Student: The target is the bacterial small ribosomal subunit protein uS8, with this sequence: MSHSDPIADLFTRLRNAAAVGHASLSVPHSKQKEILAKTLVREDVLVEAKVEGKGVEKVLLLKLPAKGTAYLHYKRISKPGQRIYIQVDRIKRIQNGLGLALISTSKGIMTDQEARKAKMGGELLVEIW

The starting design is a 63-residue minibinder: GDELKSLKENYEMAKEFAGGDPKAIASILIRYANRKYEEEDDEDRKIKALAFFKSLLIEDLNQ

This is the structural model for those sequences.
Amino acid sequence: MSHSDPIADLFTRLRNAAAVGHASLSVPHSKQKEILAKTLVREDVLVEAKVEGKGVEKVLLLKLPAKGTAYLHYKRISKPGQRIYIQVDRIKRIQNGLGLALISTSKGIMTDQEARKAKMGGELLVEIW
Amino acid sequence: GDELKSLKENYEMAKEFAGGDPKAIASILIRYANRKYEEEDDEDRKIKALAFFKSLLIEDLNQ
Repeated sequence: MSHSDPIADLFTRLRNAAAVGHASLSVPHSKQKEILAKTLVREDVLVEAKVEGKGVEKVLLLKLPAKGTAYLHYKRISKPGQRIYIQVDRIKRIQNGLGLALISTSKGIMTDQEARKAKMGGELLVEIW
Repeated sequence: GDELKSLKENYEMAKEFAGGDPKAIASILIRYANRKYEEEDDEDRKIKALAFFKSLLIEDLNQ
């Protein structure tokens, strides 16, 4: 369990579940994980993200798409010990547009495509393909 | 032209990602086309790109 980067732990679990072809996984809830997961649902990386339970027992239940359509690669870029910020003019397409990146901006978490359209840079969190 | 070359490159990348599975190739490329052309509100280019991808997939299946 990574105490210093729970977001990298989330992505590692998603990558592993996708690689094996698991239909779902459950992780301890946090607000940051929930926001990321809902963004991933909006972008069809996940089928569903649901919060269940109360207090410290809250969990985030994630449903993955079928193995053939699931993203198999999650590359954590910015880390708590080494933050990586990127200006809008340096945001590139991921895998020629077949993948995506998540960027934390002043207006929230958005994809590389959304950030370019909004002309906003930010913290480059993860590349997914 | 250059647009078709770019689409062919994306087809070959999707083929690599899918391990050659035709159903997975189609799903990846549909997802790509939806993201790229729906955001641009360019339905005609989306239809042409999907038709091109379909022709490439059919060609591969006939070999």

Where on the target does it sit?

Tutor: On a site made mostly of loops, including the target's G68 to Y71 and Q95 to L98, along with its helix residue Q113 and strand residue W129. All structures and binding outcomes here are computed rather than measured. Each trial makes substitutions in the parent, meaning the best binder so far.

Student: The binder's R31, in helix 2, hydrogen-bonds to the target's T69 backbone and to Y71, and also lies against Y71. Which direction does affinity move with R31M?

Tutor: Sharply downward, the prediction says. The variant has no reliable placement on the target. Methionine is long and flexible like arginine, so the likely problem is its lack of charge and side-chain hydrogen-bond donors.

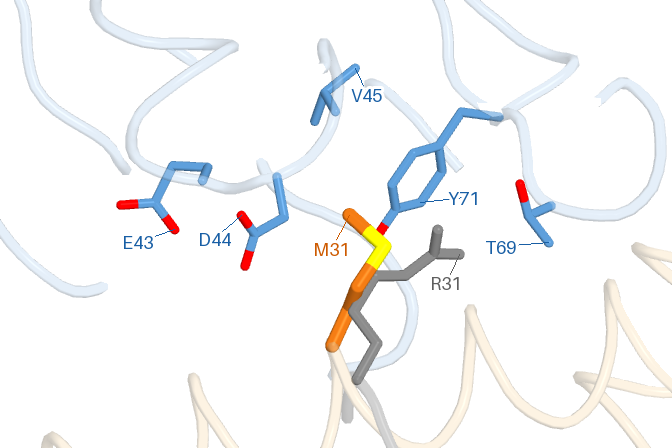
R31M, with the binder's old side chain in gray, the new one in orange, and target residues including D44, T69 and Y71 in blue. Only one of the repeated predictions is pictured each time, with dashes for its possible hydrogen bonds; the description keeps to bonds found in a majority of the models.

Student: A24, also in helix 2, rests against the target's G68. Does A24T represent an improvement in binding?

Tutor: No; predicted binding is neither better nor worse. Threonine keeps that contact and adds a hydrogen bond to the G68 backbone, which perhaps only repays the cost of displacing water. The parent keeps alanine.

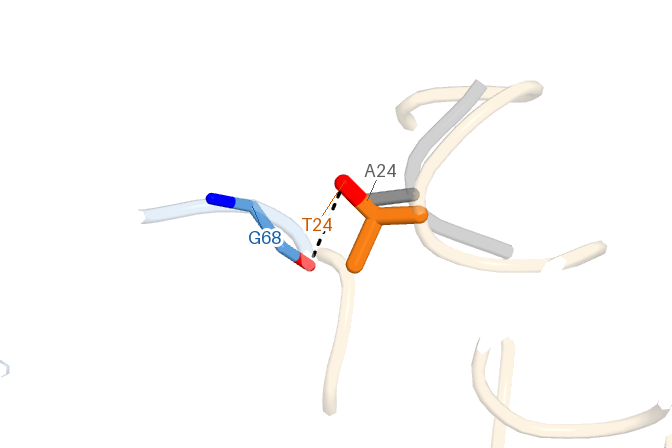
A24T beside the target's G68.

Student: R35 in helix 2 hydrogen-bonds through its own backbone to the target's Q113. Is R35I harmful or helpful?

Tutor: Very harmful, according to the prediction, and no trustworthy complex emerges. A backbone bond alone doesn't explain that. The arginine side chain may matter in its own right, or the beta-branched isoleucine may suit this stretch of helix poorly.

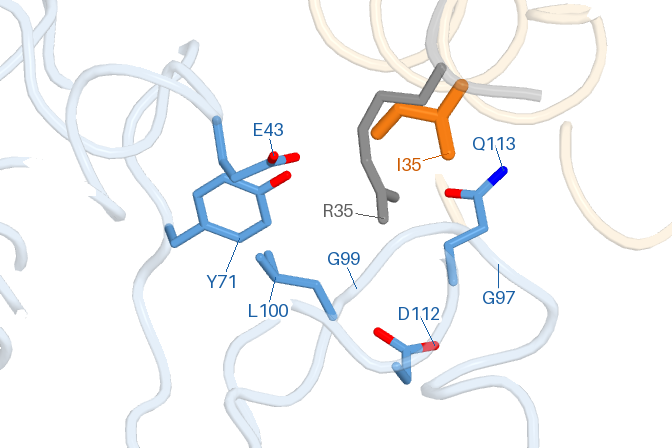
R35I laid onto the parent's pose, with target residues including E43, Y71, G97 and Q113.

Student: Y32 in helix 2 lies against the target's G97 and L98. What does Y32L do to affinity?

Tutor: It reduces predicted affinity and leaves the binder's position uncertain. Leucine is hydrophobic, but it probably cannot cover this loop as a broad aromatic ring does.

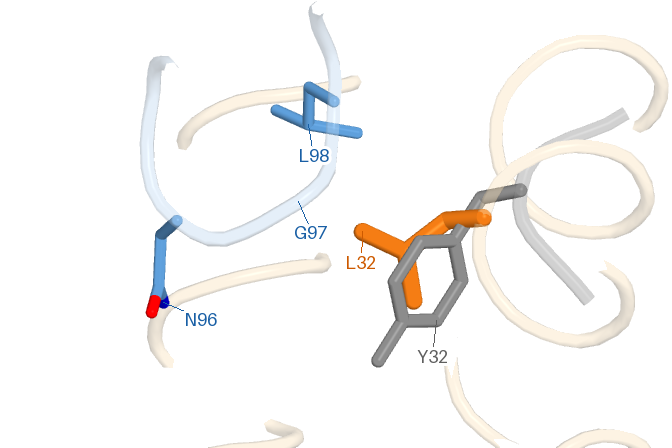
Y32L with the target's N96, G97 and L98.

Student: I28 in helix 2 only grazes the target's G68 and L98. If I order I28Q, should I expect better or worse binding than the parent's?

Tutor: Worse; predicted binding drops, with no dependable pose. Such light contacts hardly account for it, though a polar amide may be unwelcome near L98 or may disturb the binder's own packing.

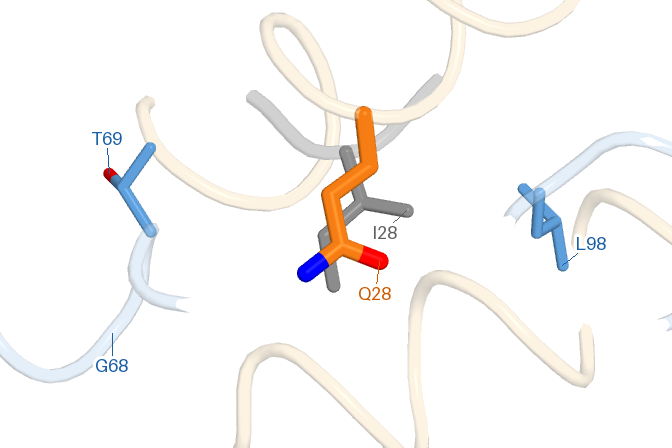
I28Q with the target's G68, T69 and L98.

Student: The binder's R45, in helix 3, has no lasting contact with the target. True or false: R45E would boost affinity.

Tutor: False; computed affinity stays about level. Glutamate makes no lasting contact either, which is presumably why the charge reversal is tolerated. It is not carried forward.

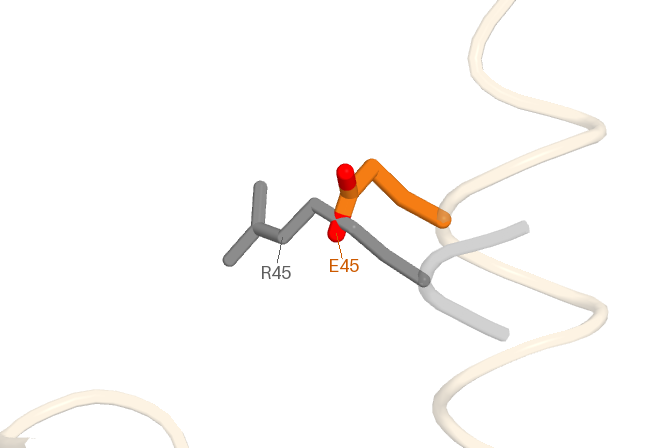
R45E, with no target residue near enough to draw.

Student: Back to the binder's R31 and its bonds to the target's T69 and Y71. Which way does affinity move with R31N?

Tutor: Downward, in the prediction, and the binder cannot be placed with confidence. Asparagine can donate hydrogen bonds, but it is short and neutral, so polarity alone seems insufficient.

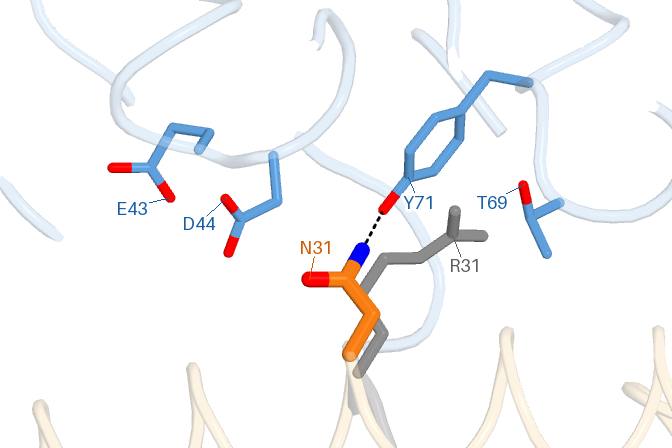
R31N with the target's E43, D44, T69 and Y71.

Student: E9 in helix 1 just brushes the target's N96. Is E9K an improvement?

Tutor: Yes, a predicted improvement, and it becomes the parent. Lysine settles against N96, while the binder's N10 gains contact with the target's L98. Helix 1 may be sitting more snugly on that loop; no new salt bridge appears.

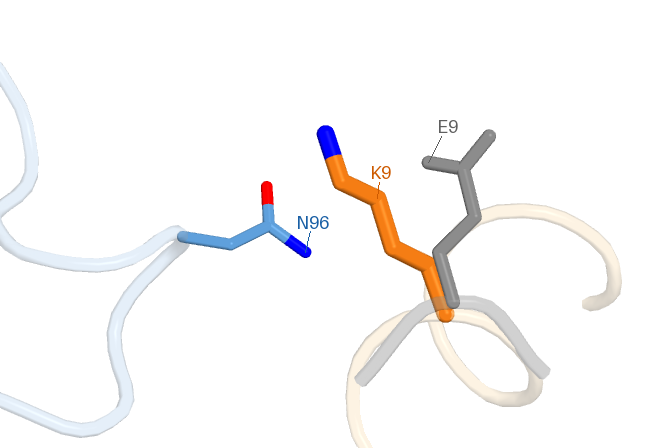
E9K beside the target's N96.

Student: In this parent, R31 still bonds to the target's T69 backbone and Y71. Is R31L harmful or helpful?

Tutor: It is predicted to be severely harmful, with no convincing bound arrangement. Like methionine, leucine offers hydrophobic surface where the target seems to need a long side chain with a charged, hydrogen-bonding tip.

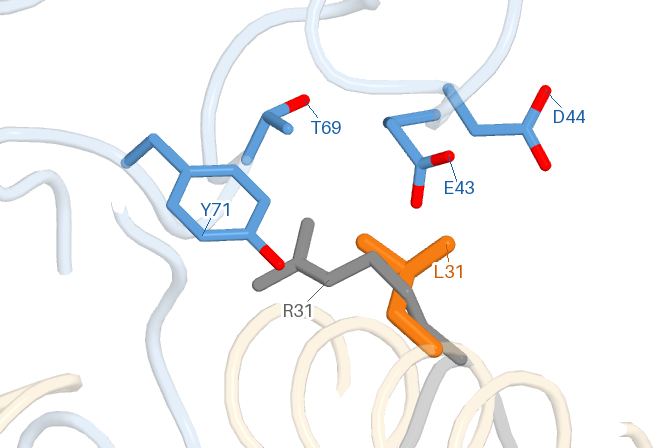
R31L with the target's E43, D44, T69 and Y71.

Student: In helix 1, K9 touches the target's N96, and F17 touches its Q95, L98 and W129. R31 holds the target's T69 and Y71. What do K9G, F17L and R31L together do to affinity?

Tutor: They greatly reduce predicted affinity, and the pose becomes unreliable. R31L alone causes a large loss in this same parent, so the trial says little about the other two substitutions.

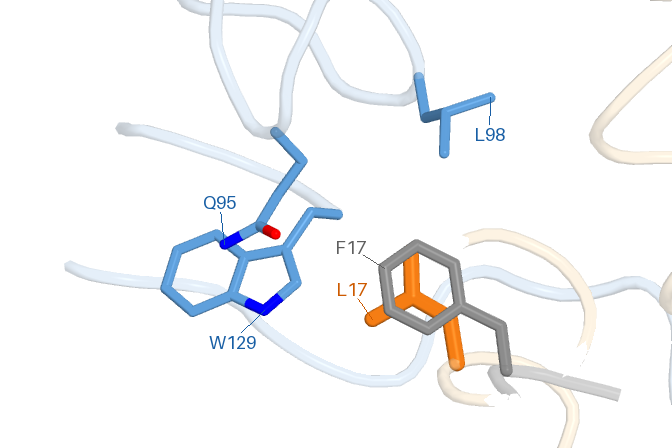
F17L with the target's Q95, L98 and W129.

Student: Suppose I order Y32R, replacing the ring that rests on the target's G97 and L98. Is it better or worse than the parent?

Tutor: Far worse; modelled binding drops steeply and no clear pose remains. Arginine would bring a charge next to hydrophobic L98. Since leucine also loses ground here, something particular to tyrosine, probably its ring, seems to matter.

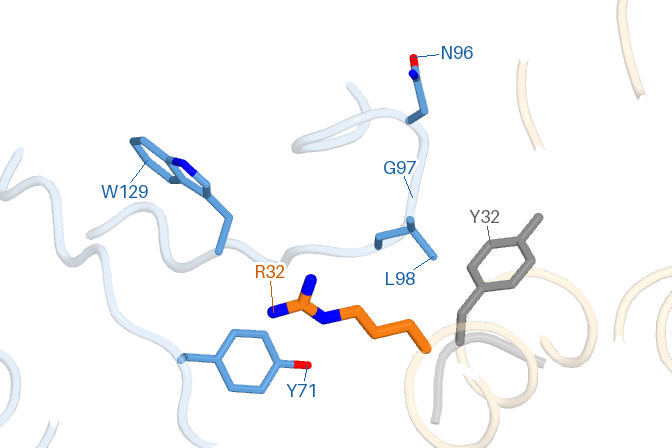
Y32R with target residues including Y71, G97, L98 and W129.

Student: In helix 1, S6 skims the target's N96 and A14 skims its L98, while R31 in helix 2 has its usual bonds to the target's T69 and Y71. True or false: S6M, A14R and R31S together would boost affinity.

Tutor: False; predicted affinity falls a long way, with no credible placement. Losing R31 is a plausible cause, given the other replacements there, but this trial cannot separate the three.

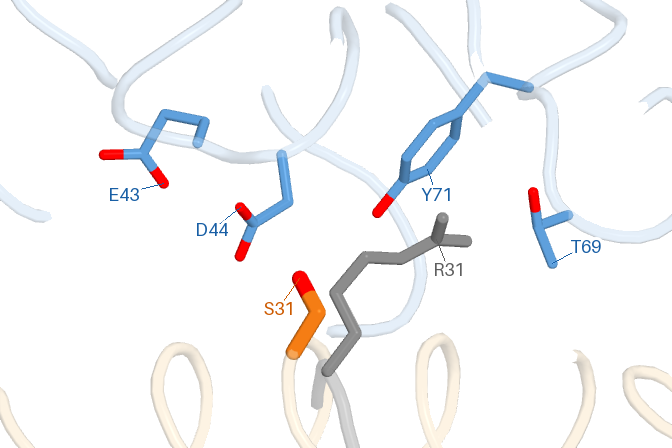
R31S with the target's E43, D44, T69 and Y71.

Student: M13 in helix 1 lies across the target's Q95, N96 and L98. Where does affinity go with M13L?

Tutor: Upward, by prediction, so M13L joins E9K in the parent. Leucine keeps only the L98 contact. Meanwhile, the binder's S6 gains backbone and side-chain hydrogen bonds to N96, and R31 comes against the target's D44. The more compact leucine may let its neighbors approach more closely.

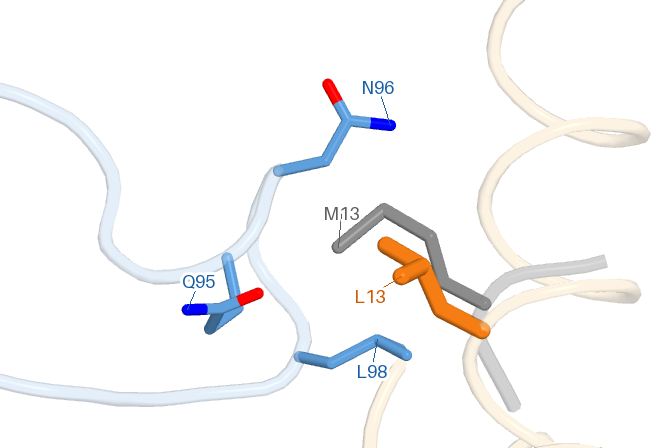
M13L with the target's Q95, N96 and L98.

Student: F17 in helix 1 still rests on the target's Q95, L98 and W129. Is F17T harmful or helpful?

Tutor: Harmful, the prediction suggests. Threonine only grazes the target's L72, H73 and W129. The binder's L13 moves from L98 to Q95 and its I28 picks up L98, while R31 loses the target's D44 and R35 loses its backbone bond to the target's Q113. Threonine is probably too small and polar to fill the space, letting the interface shift.

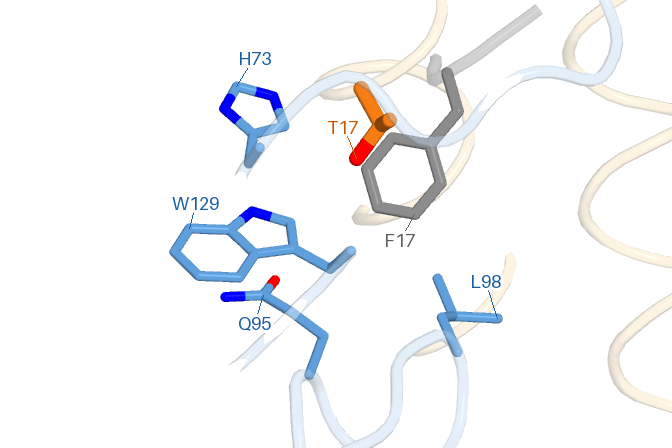
F17T with the target's H73, Q95, L98 and W129.

Student: The parent's S6 hydrogen-bonds to the target's N96, its F17 meets the target's Q95, L98 and W129, and its loop residue E38 has no stable contact. What do S6E, F17L and E38S together do to affinity?

Tutor: They raise predicted affinity greatly, and all three enter the parent. E6 hydrogen-bonds to N96, L17 keeps Q95 and L98 without W129, and S38 lightly touches the target's Q113 and K117.

Elsewhere, the binder's L13 gains Q95, its I28 gains L98, and R31 bonds to the target's D44 backbone while giving up its hydrogen bond to the target's Y71. The binder's K9 and A24 stop packing against the target's N96 and G68, respectively. Leucine may retain hydrophobic bulk that threonine lacks, but no single substitution can take the credit.

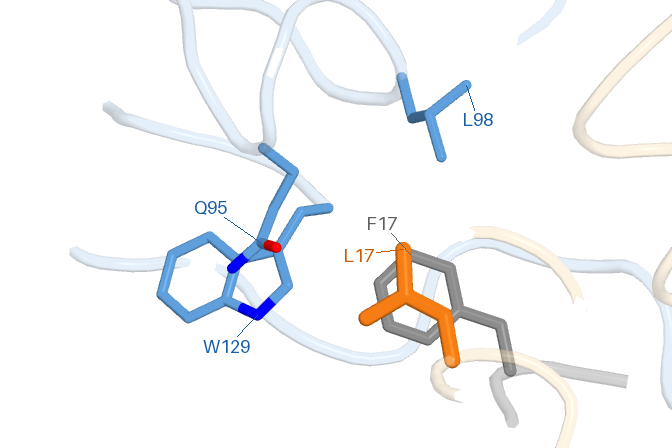
F17L, one of this trial's substitutions, with the target's Q95, L98 and W129.

Student: Now R35 lies against the target's E43 and hydrogen-bonds to its Y71, its G97 and L98 backbones, and, through R35's own backbone, its Q113. K23 in helix 2 brushes the target's T69, and the binder's loop residue E39 forms a salt bridge with the target's K117. Would a variant with K23R, R35L and E39G bind better or worse?

Tutor: Much worse, by prediction, so the parent stands. R23 and G39 make no lasting contact, and L35 merely skims E43, Y71 and Q113. K9 regains the target's N96, but L17 loses the target's Q95, and R31 loses both its bond and its packing with the target's D44. Removing the R35 network and the salt bridge probably explains the drop, though their shares are unknown.

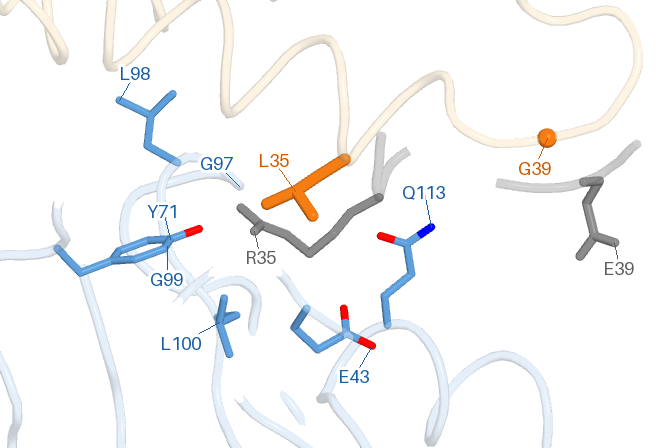
R35L and E39G with target residues including E43, Y71, G97, L98 and Q113.

Student: Which design comes out best overall?

Tutor: The one carrying S6E, E9K, M13L, F17L and E38S. It is predicted to bind far better than the starting design, and its interface is modelled with confidence. Its sequence is: GDELKELKKNYELAKELAGGDPKAIASILIRYANRKYSEEDDEDRKIKALAFFKSLLIEDLNQ

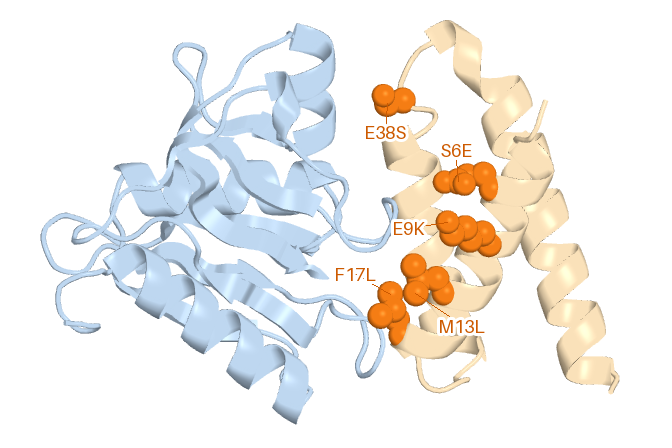
The final complex, with the target in pale blue, the binder in pale orange, and side chains that differ from the start as orange spheres.

Student: What does this target want from a binder?

Tutor: The predictions favor hydrophobic cover around the target's L98, supplied by the binder's L13, L17, I28 and the ring of Y32. Leucine does better than methionine at 13, while leucine at 17 is supported only in combination.

They also favor two arginines on helix 2. R31 bonds to the target's D44 and T69 backbones and rests on its Y71, and R35 bonds to Y71 and the target's G97 and L98 backbones. Polar contacts complete the interface: the binder's E6 and N10 hydrogen-bond to the target's N96, and its E39 pairs with the target's K117, though none of these three is tested alone.

The predictions argue against replacing either arginine, exchanging Y32 for leucine or arginine, and putting polar residues such as threonine at 17 or glutamine at 28. An extra hydrogen bond at binder position 24 or a charge reversal at 45 brings no computed gain.